# Refining an antibody Fv against a Piscinibacter NTF2 family protein

The starting design was an antibody Fv lying across helices and strands of its target, a nuclear transport factor 2 family protein from Piscinibacter. Every structure and binding outcome here was computed rather than measured.

Target: MKTTETDVLCHSPEAAVRSLQAAYRRGDLEAAVRCQDFRSEAILRMRRQAISFDAEAIERKARSLELSFRQATVERWPDFEGVTSTITSVEQIFDEFYMAIETGTVGACTYVRTLHLSWIGNRWSVLGAMHRPCTHG

Starting design: VH: QVQLVQSGAEVKKPGSSVKVSCEASGVTISDNAFSWVRQAPGQGLEWMGGIDPLFGEINYAQKFQGRVTITADGLTSTVYMELSRLRSEDTAVYFCARGNERIADLVDPLDIWGQGTMVTVSA VL: DIQMTQSPSSLSASVGDRVTITCRASQSIFRYLNWYQQKPGKAPSLLIFSASKLQSGVPSRFSGSGSGTDFTLTISSLQPEDFATYYCQQDFILPWTFGQGTKVEIK

Computed backbone of the complex, before any changes:
Amino acid sequence: MKTTETDVLCHSPEAAVRSLQAAYRRGDLEAAVRCQDFRSEAILRMRRQAISFDAEAIERKARSLELSFRQATVERWPDFEGVTSTITSVEQIFDEFYMAIETGTVGACTYVRTLHLSWIGNRWSVLGAMHRPCTHG
Amino acid sequence: QVQLVQSGAEVKKPGSSVKVSCEASGVTISDNAFSWVRQAPGQGLEWMGGIDPLFGEINYAQKFQGRVTITADGLTSTVYMELSRLRSEDTAVYFCARGNERIADLVDPLDIWGQGTMVTVSA
Amino acid sequence: DIQMTQSPSSLSASVGDRVTITCRASQSIFRYLNWYQQKPGKAPSLLIFSASKLQSGVPSRFSGSGSGTDFTLTISSLQPEDFATYYCQQDFILPWTFGQGTKVEIK
């Protein structure tokens, strides 16, 4: 018997990234939202702004990030057709925050880029929206 | 191709303002963050501020707080930087660049740069 | 603000030389360190991001290393087109700050 897709697919950095890509390919907004961790994203963004916030400010920012993610994804649905990639390294930055290096191809284009992930509550999540690679020319 | 094309050189008097434009092509402006970096003659690079249009986040280096305004216009795919109360020390080349924060990566290096806009402030 | 200090401020080298430039952050920036090359009259161009990752199209003679506070850019065999000024930049904590630059000149 298979547990929920979220429980199984989020046990590794690659599984989290692949789950988000799969949600994009099938047009499943709620699955894409479940691959995110807006609270951790809010914390990381505010920490990098060198501004101290209380728990309520974190929750307000997290809600804003979710609303923006939903709106942006509906307005411009990410196209992951033809993308093949792997996670070649994962390094903890601090606390629940990880920096992952994604290496992959889209057609003749090869790319290396940084992704941010969180590990919290026995799941890996993607921080921020993931765009189609090699759209930069 | 992604390109950033900036407005032409400007000569300004002390006390006035300048508004430099940066038109992006080959990219949706709301999907990208943009930074403004300046370089005085013979000097190094100095980050002035940046904008993430998707989240409406705008950050300024404290040195420029109160004098710099960065905006974006999605309809014209253009990012703007306005610097007020100009002094001779503001004479520099002003660059726009894509990066230094993005939703997906949270950290984007400055990978695409405009050609630069010379702003000369003299009496 | 995080201060970024490059060393040396300038150096003279010959084609074929191994060149090493260092960058030190005033506090840990983990691996949030980029390197840029700038030729006279031109915009900077990205060489290395995340301390050690080569930007697309950058020759393999360029490499970066380090984490925490101490970082190094290395050019394994200097070429004529590599005479330029090099800048490190941290993008961990706002405001993003650059090193003062290292000018690499022909000997």

H: and L: mark the binder's heavy and light chains, and target residues have no prefix. Numbering is sequential along each chain.

CDR-H2 lay against the helical surface around Arg45 and Leu65, while CDR-H3 reached Leu44 and His116. The light chain covered hydrophobic strand residues (Ile93, Phe94, Met99 and Ile101), and its CDR-L3 backbone hydrogen-bonded to Arg48.

## Where the helices meet the strands

Trial 1 combined H:Asp52Trp, H:Val107Gly, L:Tyr32Ile and L:Asp91Met, which seemed to leave predicted affinity far lower. L:Tyr32 had rested against Ile93 and Met99 and hydrogen-bonded to His116, whereas isoleucine made no lasting contact. Glycine gave up valine's packing against His116, and L:Met91 lost a backbone bond to Arg48. Uncovering His116 probably contributed, though no edit was isolated.

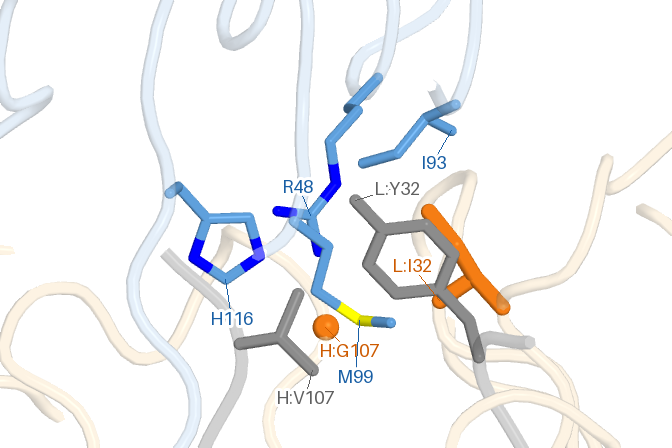
L:Tyr32Ile and H:Val107Gly, with old side chains gray, new ones orange, and target Arg48, Ile93, Met99 and His116 blue. Throughout, dashed lines are the polar contacts of just the one model drawn; the text goes by what most predictions agree on, which may be fewer bonds.

Trial 2 tried H:Phe55His, and binding-wise the variant was predicted to be improved. Phenylalanine had leaned on Leu65 and Ser68. Histidine kept Leu65 and added packing and a hydrogen bond with Arg45, which also gained a salt bridge from H:Asp52. A polar side chain may suit this charged neighborhood better. The variant became the incumbent, the base for further edits.

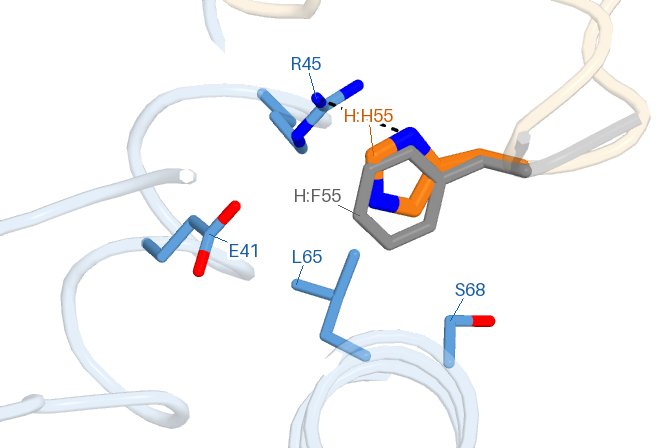
H:Phe55His beside target Glu41, Arg45, Leu65 and Ser68.

Trial 3 was L:Lys53Ile, and the direction of predicted binding was upward. Both side chains touched Ile101, but isoleucine presumably matched that hydrophobic surface better than a charged residue. H:Arg102 gained contact with His131, although the Arg45 salt bridges and L:Ser50's bond to Thr114 disappeared. The edit was kept.

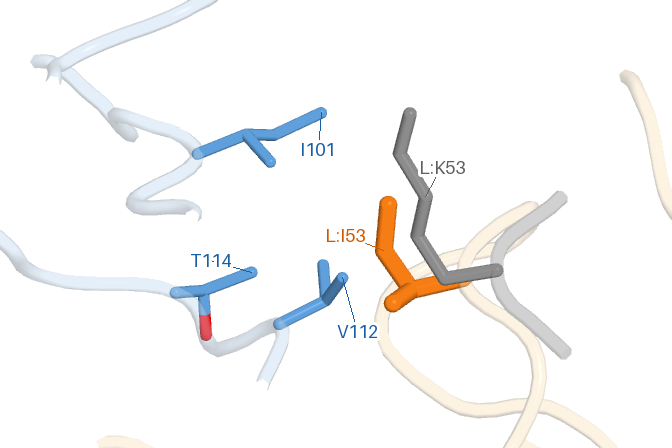
L:Lys53Ile beside target Ile101, Val112 and Thr114.

Trial 4 combined H:Leu106Ile, L:Ser50Tyr, L:Ile93Leu and L:Trp96Leu, which appeared to leave computed affinity higher. Tyrosine covered Met99, Ile101 and Thr114, a patch serine had only grazed. H:Ile106 traded a backbone bond to Arg48 for added packing against Glu41 and Leu127. L:Leu93 settled against Arg48, L:Leu96 remained peripheral, and the Arg45 salt bridges returned. Broader hydrophobic coverage may explain the gain, and all four edits entered the incumbent.

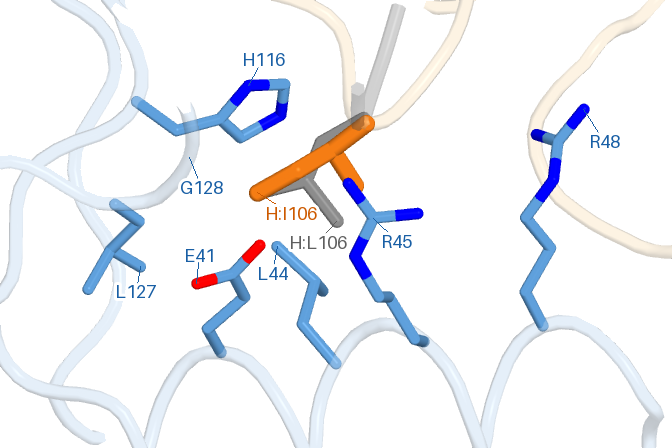
H:Leu106Ile among target Glu41, Leu44, Arg45, Arg48, His116 and Leu127.

## CDR-H1, CDR-H2 and the strands under CDR-L2

Trial 5 tried H:Thr28Asp, and modelled binding was essentially unchanged. Aspartate could in principle pair with Arg76, but like threonine it hardly reached it. The incumbent stayed.

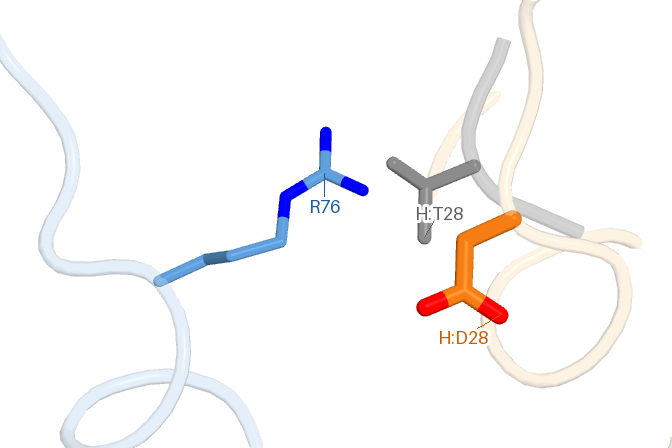
H:Thr28Asp near target Arg76.

Trial 6 combined H:His55Met, H:Asn100Thr, L:Tyr50Gln and L:Ile53Tyr, and predicted binding moved downward. Methionine kept Leu65 but lost Arg45, threonine dropped the hydrogen bond to His131, and glutamine no longer covered Ile101. A new bond from L:Tyr53 to Ser89 apparently did not compensate, and the set was discarded.

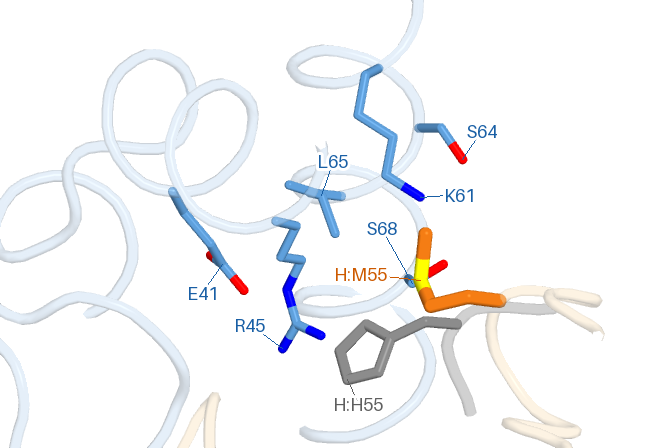
H:His55Met near target Arg45, Lys61, Leu65 and Ser68.

Trial 7 brought H:Gly26Ser, H:Leu54Asn, L:Tyr50Leu and L:Leu94Ser, which seemed to leave expected affinity much lower. L:Leu50 was hydrophobic but missed Ile101. L:Ser94 lost the backbone pairing with Arg48, H:Asn54 loosened from Ser68 and Ala72, and H:Ser26 had no stable contact. The cost may have been spread across several loops.

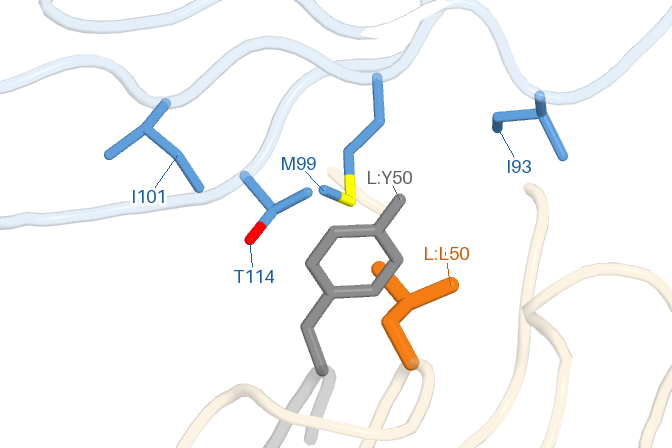
L:Tyr50Leu over target Ile93, Met99, Ile101 and Thr114.

## CDR-H3 and its neighbors

Trial 8 combined H:His55Phe, H:Ile106Phe, L:Tyr50Ser and L:Ile53Phe, and binding-wise the variant was predicted to be severely impaired. H:Phe106 regained the backbone bond to Arg48 but lost Glu41 and Leu127, while L:Phe53 kept isoleucine's partners. L:Ser50 uncovered the Met99 patch and H:Phe55 reversed an earlier gain, so the drop need not reflect extra bulk in CDR-H3.

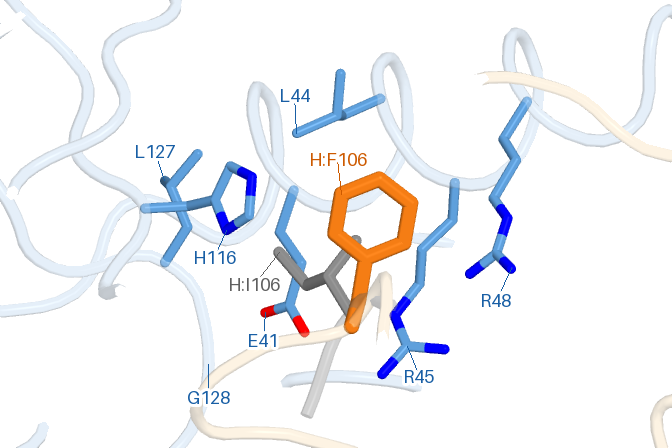
H:Ile106Phe among target Glu41, Leu44, Arg45, Arg48, His116 and Leu127.

Trial 9 brought H:Arg102Leu, H:Asp105Asn, L:Tyr50Leu and L:Leu93Asp, and computed binding went sharply downward. L:Leu50 again missed Ile101, and L:Asp93 gave up packing against Arg48 without forming a salt bridge. H:Asn105 gained a hydrogen bond to Thr114, while H:Leu102, like the arginine, had no steady partner. The lost packing probably outweighed that bond.

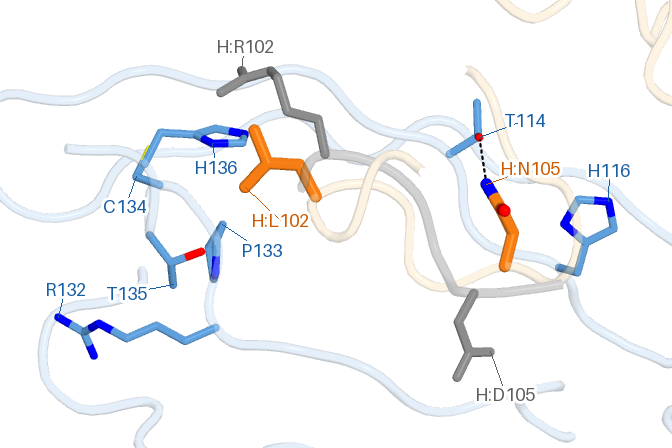
H:Asp105Asn and H:Arg102Leu with target Thr114, His116 and Arg132 through His136.

Trial 10 tried L:Phe92Leu, which appeared to leave predicted affinity about where it was. The ring's contact with Phe94 vanished, but H:Asp108 and L:Asp91 formed salt bridges with Arg48, perhaps an even exchange. The edit was not kept.

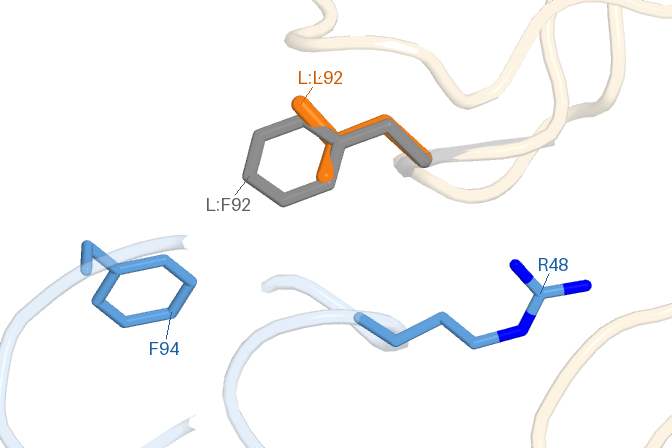
L:Phe92Leu near target Arg48 and Phe94.

Trial 11 tried the reversion H:Ile106Leu, and modelled binding was about unchanged, so isoleucine stayed. Of isoleucine's broad packing, leucine retained only Leu44, a loss the outcome did not reflect. This suggests that the light-chain edits supplied much of trial 4's gain.

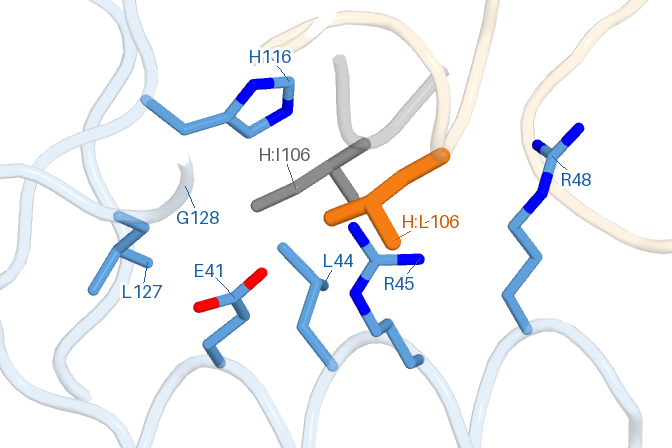
H:Ile106Leu among target Glu41, Leu44, Arg45, His116 and Leu127.

Trial 12 was H:His55Lys, and predicted binding showed no clear movement. Lysine kept the packing against Arg45 and Leu65 and formed a salt bridge with Glu41, but placed its positive charge near Arg45. Attraction and repulsion may have cancelled. Histidine remained.

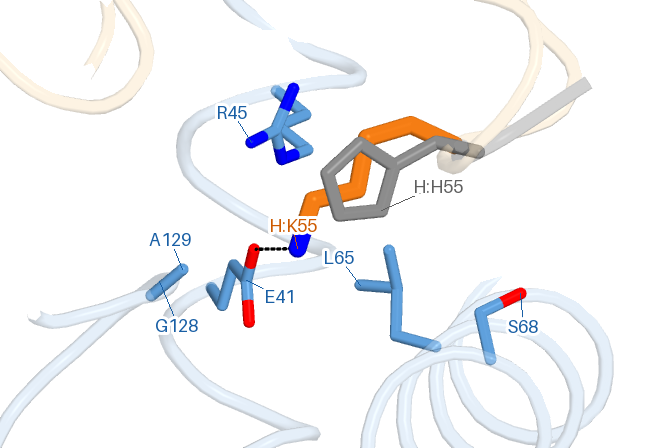
H:His55Lys beside target Glu41, Arg45, Leu65 and Ser68.

Trial 13 combined H:Asp52Asn, H:Ile106Val, L:Phe92His and L:Leu93Ile, which seemed to leave computed affinity roughly where it was. Asparagine lost the Arg45 salt bridge, valine merely brushed His116, histidine left Phe94, and isoleucine loosened from Arg48. H:Val107 gained Met99 and L:Asp91 formed a salt bridge with Arg48, but the contacts do not fully explain such tolerance. The incumbent stood.

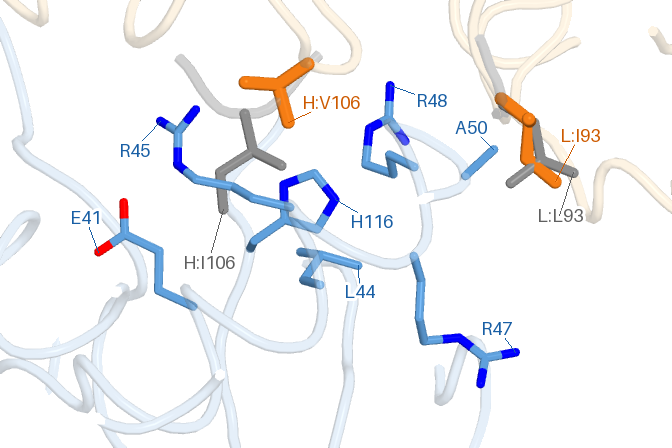
H:Ile106Val and L:Leu93Ile with target Leu44, Arg45, Arg47, Arg48 and His116.

## The target's tail and the surrounding interface

Trial 14 tried H:Glu101Ser, and binding-wise the variant was predicted to be much the same. Glutamate had hydrogen-bonded to the backbone and side chain of Thr135, whereas serine found no lasting partner. Bonds to a terminal loop may be worth little when water competes for them. Glutamate stayed.

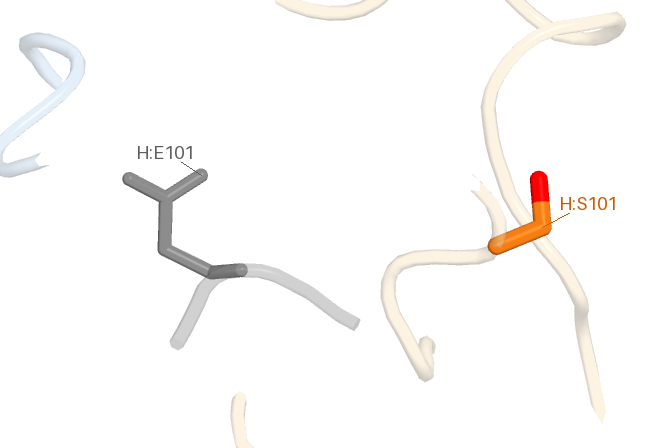
H:Glu101Ser, with the old binder laid onto the new pose and no target residue close enough to draw.

Trial 15 brought H:Glu101Asp, L:Phe30Tyr, L:Tyr32Trp and L:Ile53Asp, and the direction of expected binding was steeply downward. Tryptophan reached Phe94 but lost Met99 and the His116 hydrogen bond. L:Asp53 withdrew from Ile101 and Val112, a poor setting for a carboxylate. These seem the likelier causes, since L:Tyr30 kept phenylalanine's partners and the Thr135 bonds lost by H:Asp101 had already looked dispensable.

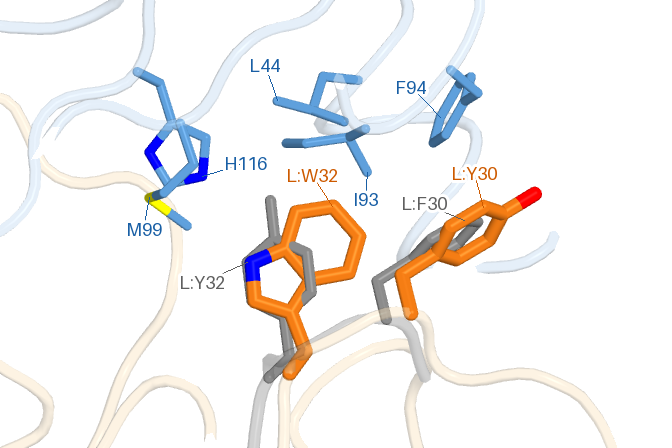
L:Tyr32Trp and L:Phe30Tyr near target Ile93, Phe94, Met99 and His116.

Trial 16 combined H:Arg102Met, L:Ile53Pro, L:Leu94Tyr and L:Leu96Tyr, which appeared to leave predicted affinity about level. Methionine found new packing along His131, Thr135 and His136. L:Tyr94 preserved the backbone pairing with Arg48, and L:Tyr96 added a hydrogen bond to it. Proline kept Val112 but lost Ile101, which, with contacts shed elsewhere in CDR-H3, may have offset those additions. None was carried forward.

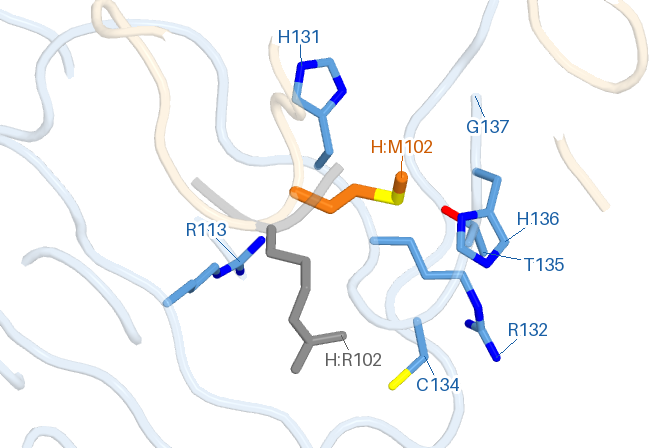
H:Arg102Met beside target His131, Thr135 and His136.

Trial 17 tried H:Leu54Gly, and modelled binding was effectively unchanged. Packing against Ala72 and the backbone bond to Ser68 disappeared, while H:Ser30 gained a hydrogen bond to Arg76. Leucine's contribution was apparently small or replaceable, and the incumbent stayed.

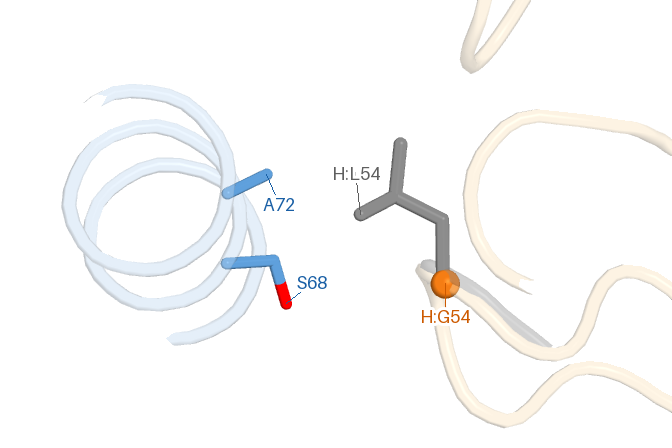
H:Leu54Gly near target Ser68 and Ala72.

## The whole interface

The best design came from trial 4 and carried H:Phe55His, H:Leu106Ile, L:Ser50Tyr, L:Lys53Ile, L:Ile93Leu and L:Trp96Leu. It was predicted to bind far better than the start, with a confidently modelled interface.

Final design: VH: QVQLVQSGAEVKKPGSSVKVSCEASGVTISDNAFSWVRQAPGQGLEWMGGIDPLHGEINYAQKFQGRVTITADGLTSTVYMELSRLRSEDTAVYFCARGNERIADIVDPLDIWGQGTMVTVSA VL: DIQMTQSPSSLSASVGDRVTITCRASQSIFRYLNWYQQKPGKAPSLLIFYASILQSGVPSRFSGSGSGTDFTLTISSLQPEDFATYYCQQDFLLPLTFGQGTKVEIK

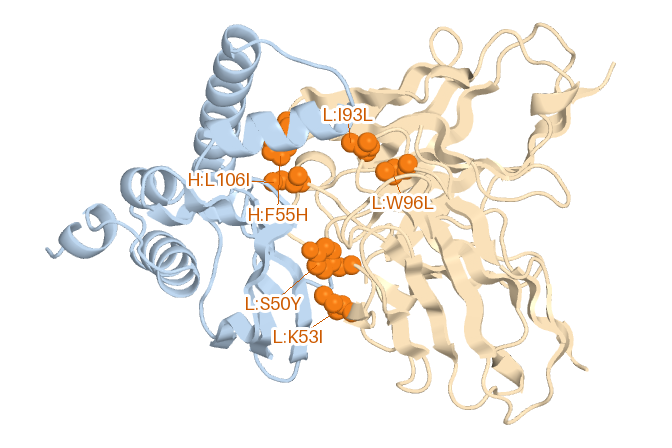
The final complex, with the target pale blue, the binder pale orange and side chains that differ from the start as orange spheres.

The predictions favor hydrophobic coverage of the target's strands. That means L:Tyr32 against Ile93 and Met99 with a bond to His116, L:Tyr50 across Met99, Ile101 and Thr114, and a nonpolar residue such as L:Ile53 against Ile101 and Val112. The isoleucine's benefit was isolated, whereas the tyrosines' importance is inferred from combined edits.

On the helical side, they favor a polar residue that can still pack against Arg45 and Leu65, such as H:His55 or lysine. An aliphatic side chain sufficed at H:106, and the CDR-L3 backbone pairing with Arg48 looks worth preserving. H:28, H:54, H:101 and L:92 each tolerated the single edit tried.

The predictions argue against charge at L:53, phenylalanine at H:55, and replacing L:Tyr32 or L:Tyr50, since every set that removed either tyrosine fared worse.